# Substitutions in a minibinder against ribose 5-phosphate isomerase B

The starting design is a 91-residue minibinder that lays two helices and their connecting loop against bacterial ribose 5-phosphate isomerase B. Its structures and all effects on binding are evaluated by computer modelling, with nothing measured.

Target sequence: MTIVLGSDHAGFALRRILAARLLDEGHAVREYGATDESAYDYPDAACEVAVRVQKGEADFGILVCGTGIGMAITANKFRGVRAATCWSEDAARLAREHNHANILCIGARLIDPELAIQIMDIFLSTPPSEEERHVRRVRKINELPGVEASEAPC

Starting binder sequence: MSRRERRLQQRNLMFRIKVIEILLEIEGMPGGEGFRKLLRRHVAWAFRAAARYVDSEEVKEELEEYAELVKKHPENLKRYIEEAIALLRKQ

In silico complex, binder last:
């Protein structure tokens, strides 16, 4: 698969670890955002990832900051993006099954790297549920207005 | 353990060494205390994670000691990472 990752400075080290995991698993990987500890505004990284997921250039996005919350807030401004902040394996599975999430958000200050790897592995390997109630609710999410890639500030 | 299980263990160990090498690269970058505190936590975790894939109980104990030393003597972080990599590559 093609996976795009982004982070601010707080998520930089964990992003690098997750990217290494994905490369070891044979995925195509592209990284955005911070390149060292220097302050980096998380919305800029979220924008780069969200645009590529929205356009279908990436199969999934992964966004890492201190809590992962600001990443999801920003990415969800984009029409058709369904970003979920996950703190557990069950959250990752359900975000895929129920919400058809296409971007995973992780808080580097809130969970350890081993759990982050497990969350990511489950998120990427869990197929979306085709149950009518979930498909219907996802359709309602996708019909809400949002930013299109052509209008994105990144 | 089977030959397949031994090969999987070695592949996992090589991944854990790669993670520690990434953290060494990041250690060499400038960074404020918040950045470096999080880095030390990742390093301590990475030593313990690698220990899971090492057979020697003596090496497991050395990696745990490095994980404690990272907290106790943060000024020596680079040295502890380099020594842990050397220790693991002998496995």
């Amino acid at each position: 698969m093609t996976i795009v990752l982004g982070s601010d400075h707080a998520g930089f080290a964990l992003r690098r670890i997750l990217a290494a995991r994905l490369l070891d698993e044979g995925h195509a990987v592209r990284e955005y955002g911070a390149t060292d500890e220097s302050a980096y505004d998380y919305p800029d990284a979220a924008c780069e990832v969200a645009v590529r997921v929205q356009k279908g250039e990436a199969d999934f996005g992964i966004l890492v900051c201190g809590t992962g919350i600001g990443m999801a807030i920003t990415a969800n401004k984009f029409r058709g993006v369904r970003a979920a902040t996950c703190w557990s394996e069950d959250a990752a599975r359900l975000a895929r099954e129920h919400n058809h999430a296409n971007i995973l958000c992780i808080g580097a200050r809130l969970i350890d790297p081993e759990l982050a790897i497990q969350i990511m592995d489950i998120f990427l390997s869990t197929p979306p549920s085709e149950e009518e109630r979930h498909v219907r609710r996802v359709r309602k999410i996708n019909e809400l207005p949002g930013v299109e890639a052509s209008e994105a500030p990144c | 353990m089977s030959r397949r299980e031994r090969r999987l263990q070695q592949r996992n160990l090589m991944f854990r060494i790669k993670v520690i090498e990434i953290l060494l690269e990041i250690e060499g970058m400038p960074g404020g205390e918040g950045f470096r505190k999080l880095l030390r936590r990742h390093v301590a975790w990475a030593f313990r994670a690698a220990a899971r894939y090492v057979d020697s109980e003596e090496v497991k104990e050395e990696l745990e000691e490095y994980a404690e030393l990272v907290k106790k003597h943060p000024e020596n972080l680079k040295r502890y990472i380099e020594e842990a990599i050397a220790l693991l590559r002998k496995q």

Binder helix 1 follows a target helix, setting Phe15 against target Ala20, Arg21 and Asp24, Val19 against target Ile17, and Ile26 against target Phe12, Ala13 and Arg16. Binder Glu25 forms a salt bridge with that same arginine. From helix 2, Phe35 meets target Phe12 and Glu37, while His42 and Trp45 rest on target Pro113. Binder Arg16 and Arg52 both pair with target Glu114.

Each variant is built on and compared with the reference, the best design so far, which is initially the starting design.

## R52F

What happens when phenylalanine replaces Arg52 in helix 2? The substitution is predicted to be neutral, and the reference stays.

The salt bridge to target Glu114 disappears, and the ring finds no lasting partner. Elsewhere, binder Gly31 gains a backbone hydrogen bond to target Glu37. The bridge seems dispensable, perhaps because binder Arg16 also pairs with Glu114.

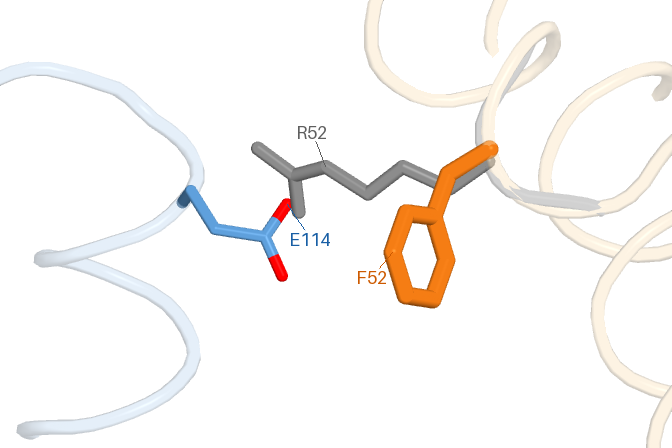
R52F near target Glu114, with the old side chain gray, the new one orange and target residues blue. Only one of the repeated predictions is pictured each time, with dashes for its possible hydrogen bonds; the text goes by what most predictions agree on, which may be fewer bonds.

## V19F

How does helix 1 respond to phenylalanine in place of Val19? Predicted binding is much weaker, so valine stays.

Both side chains lie against target Ile17, but the variant loses the contacts of binder Phe15 with target Ala20 and binder Trp45 with target Ile117. Binder Leu38 and Arg41 newly reach target Ala10 and Arg109, respectively. The ring probably needs more room than the site offers and shifts the helices.

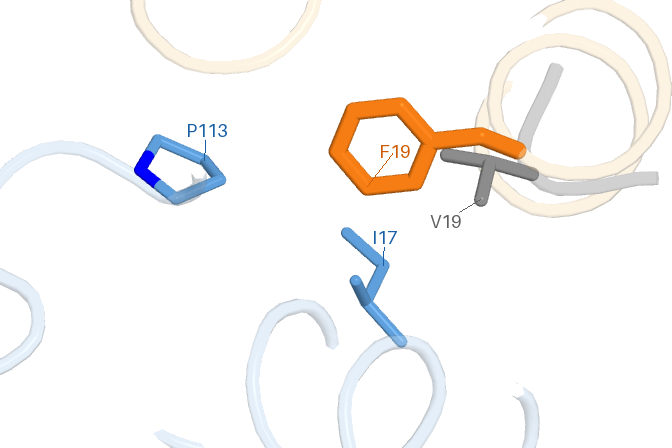
V19F with target Ile17 and Pro113.

## L23E

What does glutamate do at Leu23 in helix 1? It is predicted to be strongly deleterious and is not kept.

Like leucine, it only grazes target Ile17. Binder Trp45 loses target Ile117 and picks up Asp112, while binder Arg41 gains a hydrogen bond to the backbone of target Arg109. A charge in these greasy surroundings may be costly and may disturb how the binder sits.

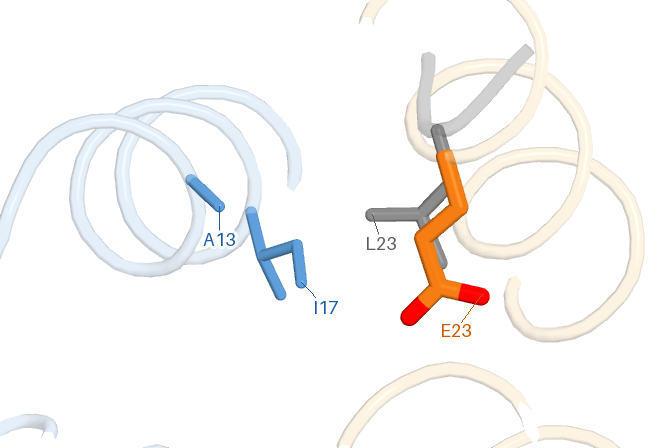
L23E with target Ala13 and Ile17.

## L23M

And methionine at the same position? This substitution is predicted to weaken binding, though less severely, and leucine remains.

Methionine makes fuller contact with target Ile17, so the contacts alone do not explain the loss. Leucine's particular shape may matter here as well as its hydrophobicity.

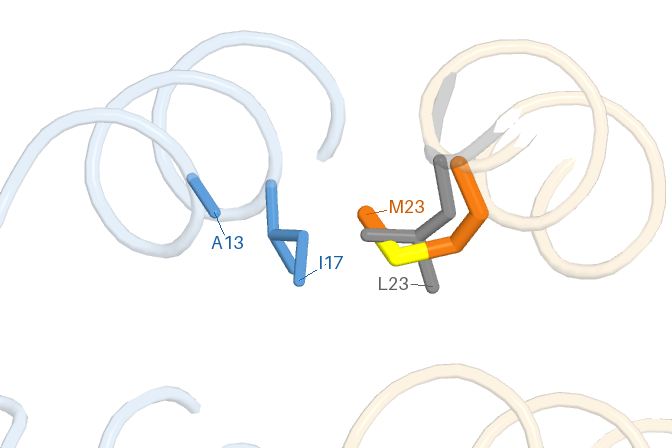
L23M with target Ala13 and Ile17.

## K18F

What follows from exchanging Lys18 in helix 1 for phenylalanine? The change is predicted to be very harmful, leaving the reference as it is.

Lysine lightly brushes target Asp24, whereas the ring settles on target Ala20. Losing a positive charge near the aspartate, or crowding a patch that binder Phe15 already covers, could outweigh the new contact.

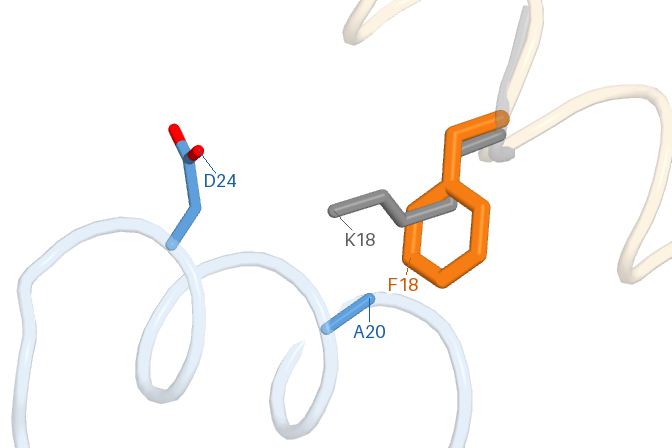
K18F with target Ala20 and Asp24.

## F35W/H42M

How do tryptophan at 35 and methionine at 42, both in helix 2, fare together? The pair is predicted to be beneficial, and this variant becomes the reference.

Trp35 keeps phenylalanine's contacts with target Phe12 and Glu37 and extends to Asp36. Met42 keeps histidine's contact with target Pro113 and adds Ala13, a nonpolar patch that plausibly suits a flexible, hydrophobic chain. Binder Ile26 loses touch with target Arg16. Since the substitutions arrive together, neither can be credited alone.

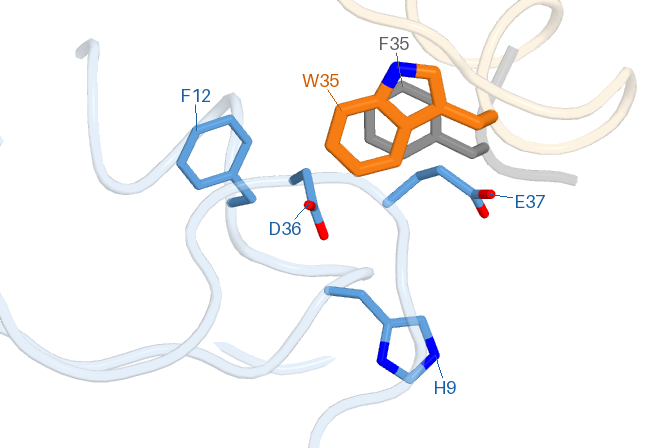
F35W with target His9, Phe12, Asp36 and Glu37.

## L23F/E25P

What comes of placing phenylalanine at 23 and proline at 25 in helix 1? Predicted binding is far weaker, and neither substitution is carried forward.

Phe23 and binder Ile22 both gain packing against target Ile17, but Pro25 gives up the salt bridge to target Arg16. Proline also lacks the backbone NH that a helix uses for hydrogen bonding. Added bulk, lost charge and a distorted helix could each contribute.

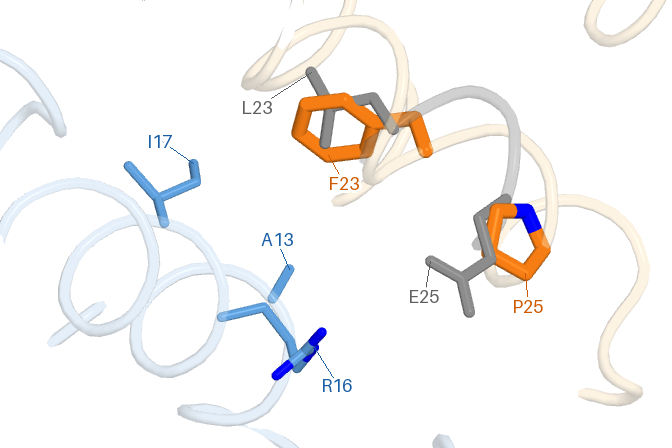
L23F/E25P with target Ala13, Arg16 and Ile17.

## F15P/E25S

What about proline at 15 with serine at 25? The combination is predicted to be highly deleterious, so the reference stands.

In the reference, Phe15 covers target Ala20, Arg21 and Ile117, and Glu25 pairs with target Arg16. The variant cannot be placed reliably on the target, so its contacts are unknown. Removing a ring and a charge while putting proline into helix 1 may undermine both the interface and the fold.

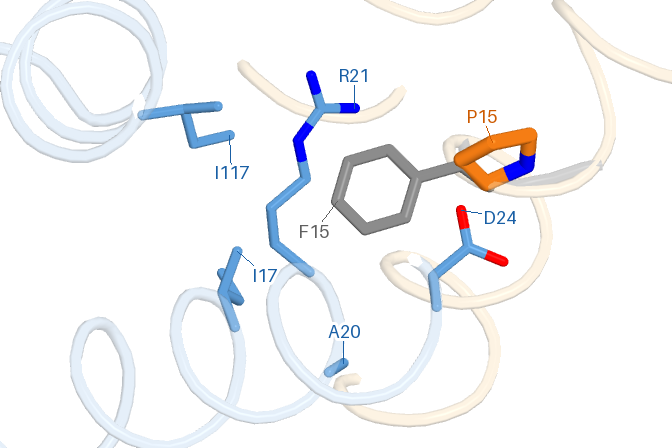
F15P, laid onto the earlier design's pose, with target Ile17, Ala20, Arg21, Asp24 and Ile117.

## I26V

What is the effect of shortening Ile26 in helix 1 to valine? The substitution is predicted to be harmless but brings no clear gain, and isoleucine stays.

Valine still sits on target Phe12 and Ala13 and also touches Glu37, while binder Ile22 gains target Ile17. Either branched, nonpolar side chain appears able to cover this patch.

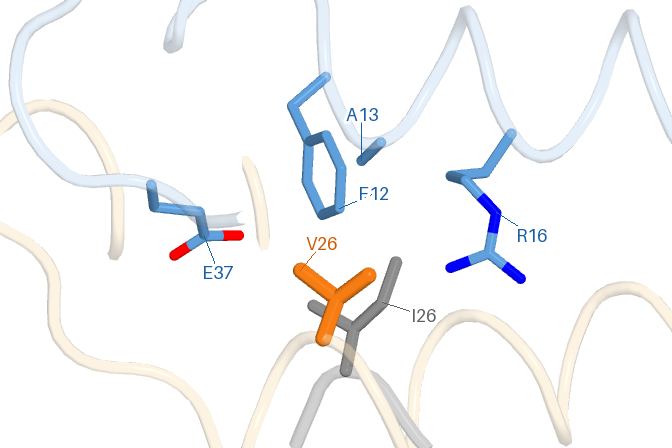
I26V with target Phe12, Ala13, Arg16 and Glu37.

## W35E

How does glutamate compare with tryptophan at position 35? It is predicted to strengthen binding, and the variant takes over as the reference, with Met42 retained.

Glu35 gives up target Phe12 and Asp36, keeps Glu37, meets His9 and forms a salt bridge with target Arg109. Nearby, binder Ile26 gains target Arg16 and Glu37, and binder Pro30 gains target Asp36. Aromatic packing is evidently not required here. Pairing with the arginine probably serves better, and the smaller side chain may let its neighbours settle closer.

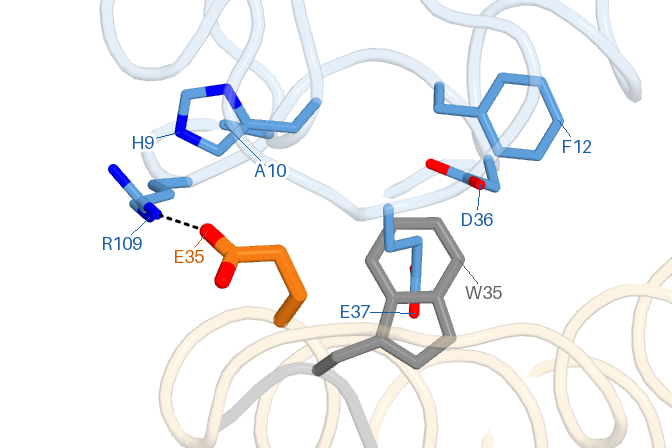
W35E with target His9, Ala10, Phe12, Asp36, Glu37 and Arg109.

## M42L

What changes when leucine replaces Met42 in helix 2? Predicted binding is about the same, so methionine stays.

In the current reference, Met42 touches target Ala13, Leu14 and Pro113. Leucine loses Leu14 but keeps the others, and binder Trp45 gains target Ile17. The site seems to accept either medium-sized hydrophobic side chain.

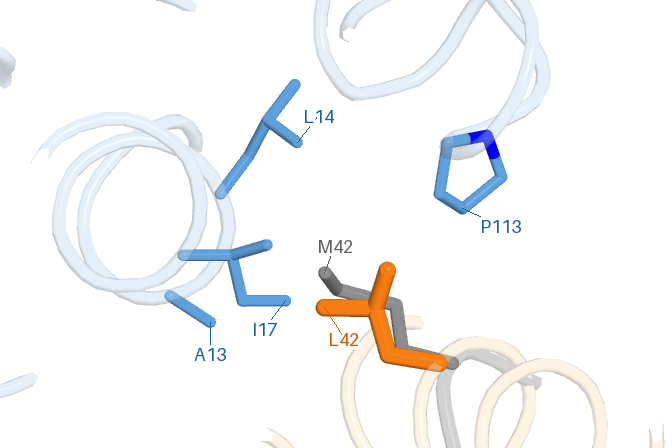
M42L with target Ala13, Leu14, Ile17 and Pro113.

## F15R/V19F

How does helix 1 fare with arginine at 15 and phenylalanine at 19? The pair is predicted to weaken binding greatly and is set aside.

Phe15 had rested on target Ala20 and Arg21, and Val19 on target Ile17, but the model finds no dependable placement for this variant. Arginine could be repelled by target Arg21. However, V19F was already predicted to be very harmful alone, so the arginine's share is unknown.

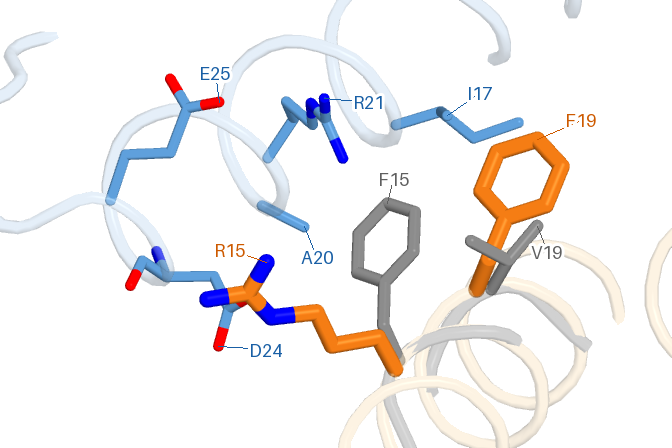
F15R/V19F, laid onto the earlier design's pose, with target Ile17, Ala20, Arg21, Asp24 and Glu25.

## L23F/E25D

What if phenylalanine at 23 is paired with aspartate at 25? This variant is predicted to be deleterious, and the reference is unchanged.

Phe23 presses on target Ile17, where leucine only skims Ala13 and Ile17, and binder Trp45 loses target Ile117. Asp25 keeps the negative charge but makes no steady salt bridge with target Arg16, probably because it is shorter. The two effects cannot be separated.

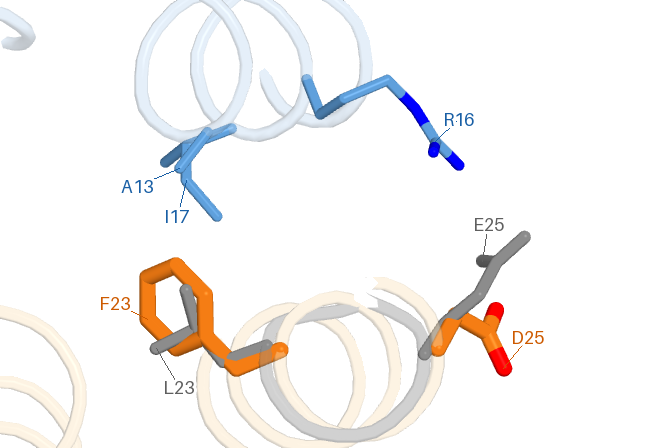
L23F/E25D with target Ala13, Arg16 and Ile17.

## G32R/L38K

What do arginine at loop position 32 and lysine at 38 in helix 2 bring? Together they are predicted to be neutral, and they are not adopted.

Gly32 hardly reaches target Glu37, whereas Arg32 makes a backbone-to-backbone hydrogen bond with it and touches target Ala39. Lys38 trades leucine's packing on target Ala108 for a hydrogen bond to that residue's backbone. Binder Glu35 gains target Ala10 and binder Trp45 gains target Ile17, but binder Met42 loses target Leu14. These gains and losses may simply cancel.

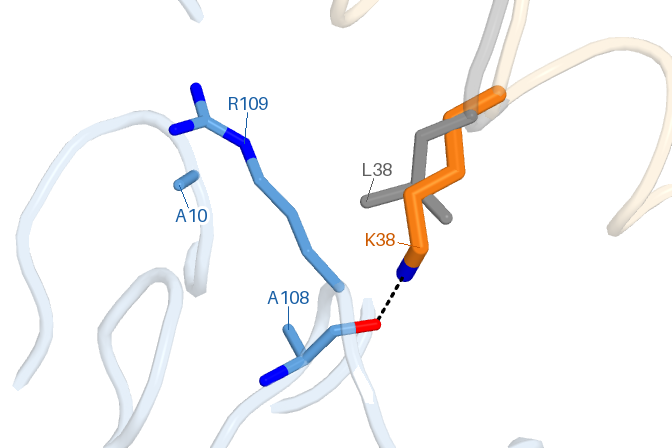
L38K with target Ala10, Ala108 and Arg109.

## E25Y/P30L

What results from tyrosine at 25 in helix 1 and leucine at 30 in the loop? Predicted binding is much weaker, and the reference is retained.

Neither new side chain holds on to the target. Glu25's salt bridge to target Arg16 goes, as do Pro30's packing on target Asp36 and its backbone hydrogen bond with target Glu37. Binder Ile26 also slips off target Arg16. Proline's rigidity may help shape the loop, though either substitution could drive the loss.

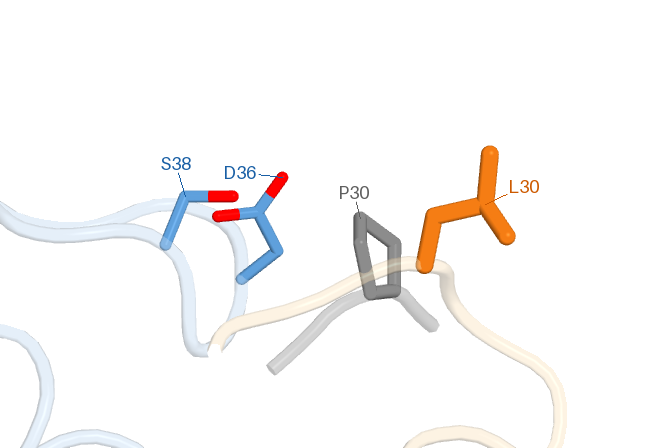
P30L with target Asp36 and Ser38.

## The resulting design

The best design overall carries F35E/H42M relative to the start. Its predicted binding is much stronger than the starting design's, and its interface is modelled with confidence.

Final binder sequence: MSRRERRLQQRNLMFRIKVIEILLEIEGMPGGEGERKLLRRMVAWAFRAAARYVDSEEVKEELEEYAELVKKHPENLKRYIEEAIALLRKQ

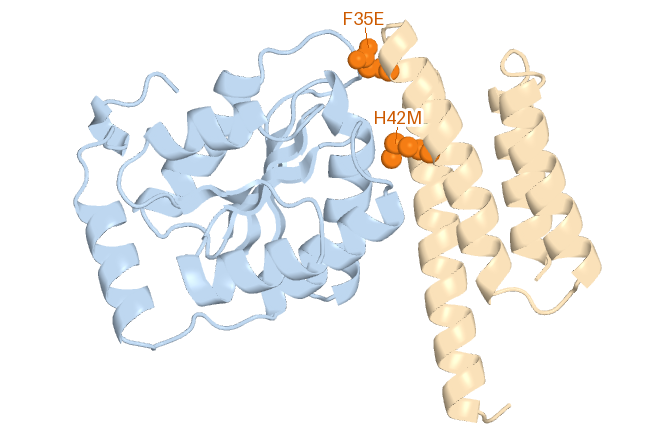
The whole final complex, with the target pale blue, the binder pale orange and side chains that differ from the start as orange spheres.

## What this target wants from a binder

The predictions favor a close nonpolar fit along the target helix from Phe12 to Arg21. That means compact valine at binder position 19, leucine at 23, and isoleucine or valine at 26, with Phe15 covering target Ala20 and Arg21. Methionine or leucine suits position 42, over target Ala13 and Pro113. Binder Trp45 lies on target Pro113, Glu114 and Ile117, though it is never substituted.

Around this core, the predictions favor glutamate at binder position 35, facing target Arg109, and keeping Lys18. They also support keeping Glu25 opposite target Arg16 and Pro30 against target Asp36 and Glu37, although these positions, like 15, change only alongside other substitutions. Binder Arg52 appears optional despite its salt bridge.

The predictions argue against aromatic bulk at binder positions 18 and 19, against replacing Leu23, and, less directly, against proline within helix 1. An extra contact alone is a poor guide, since several variants touch the target in new places yet are predicted to bind more weakly.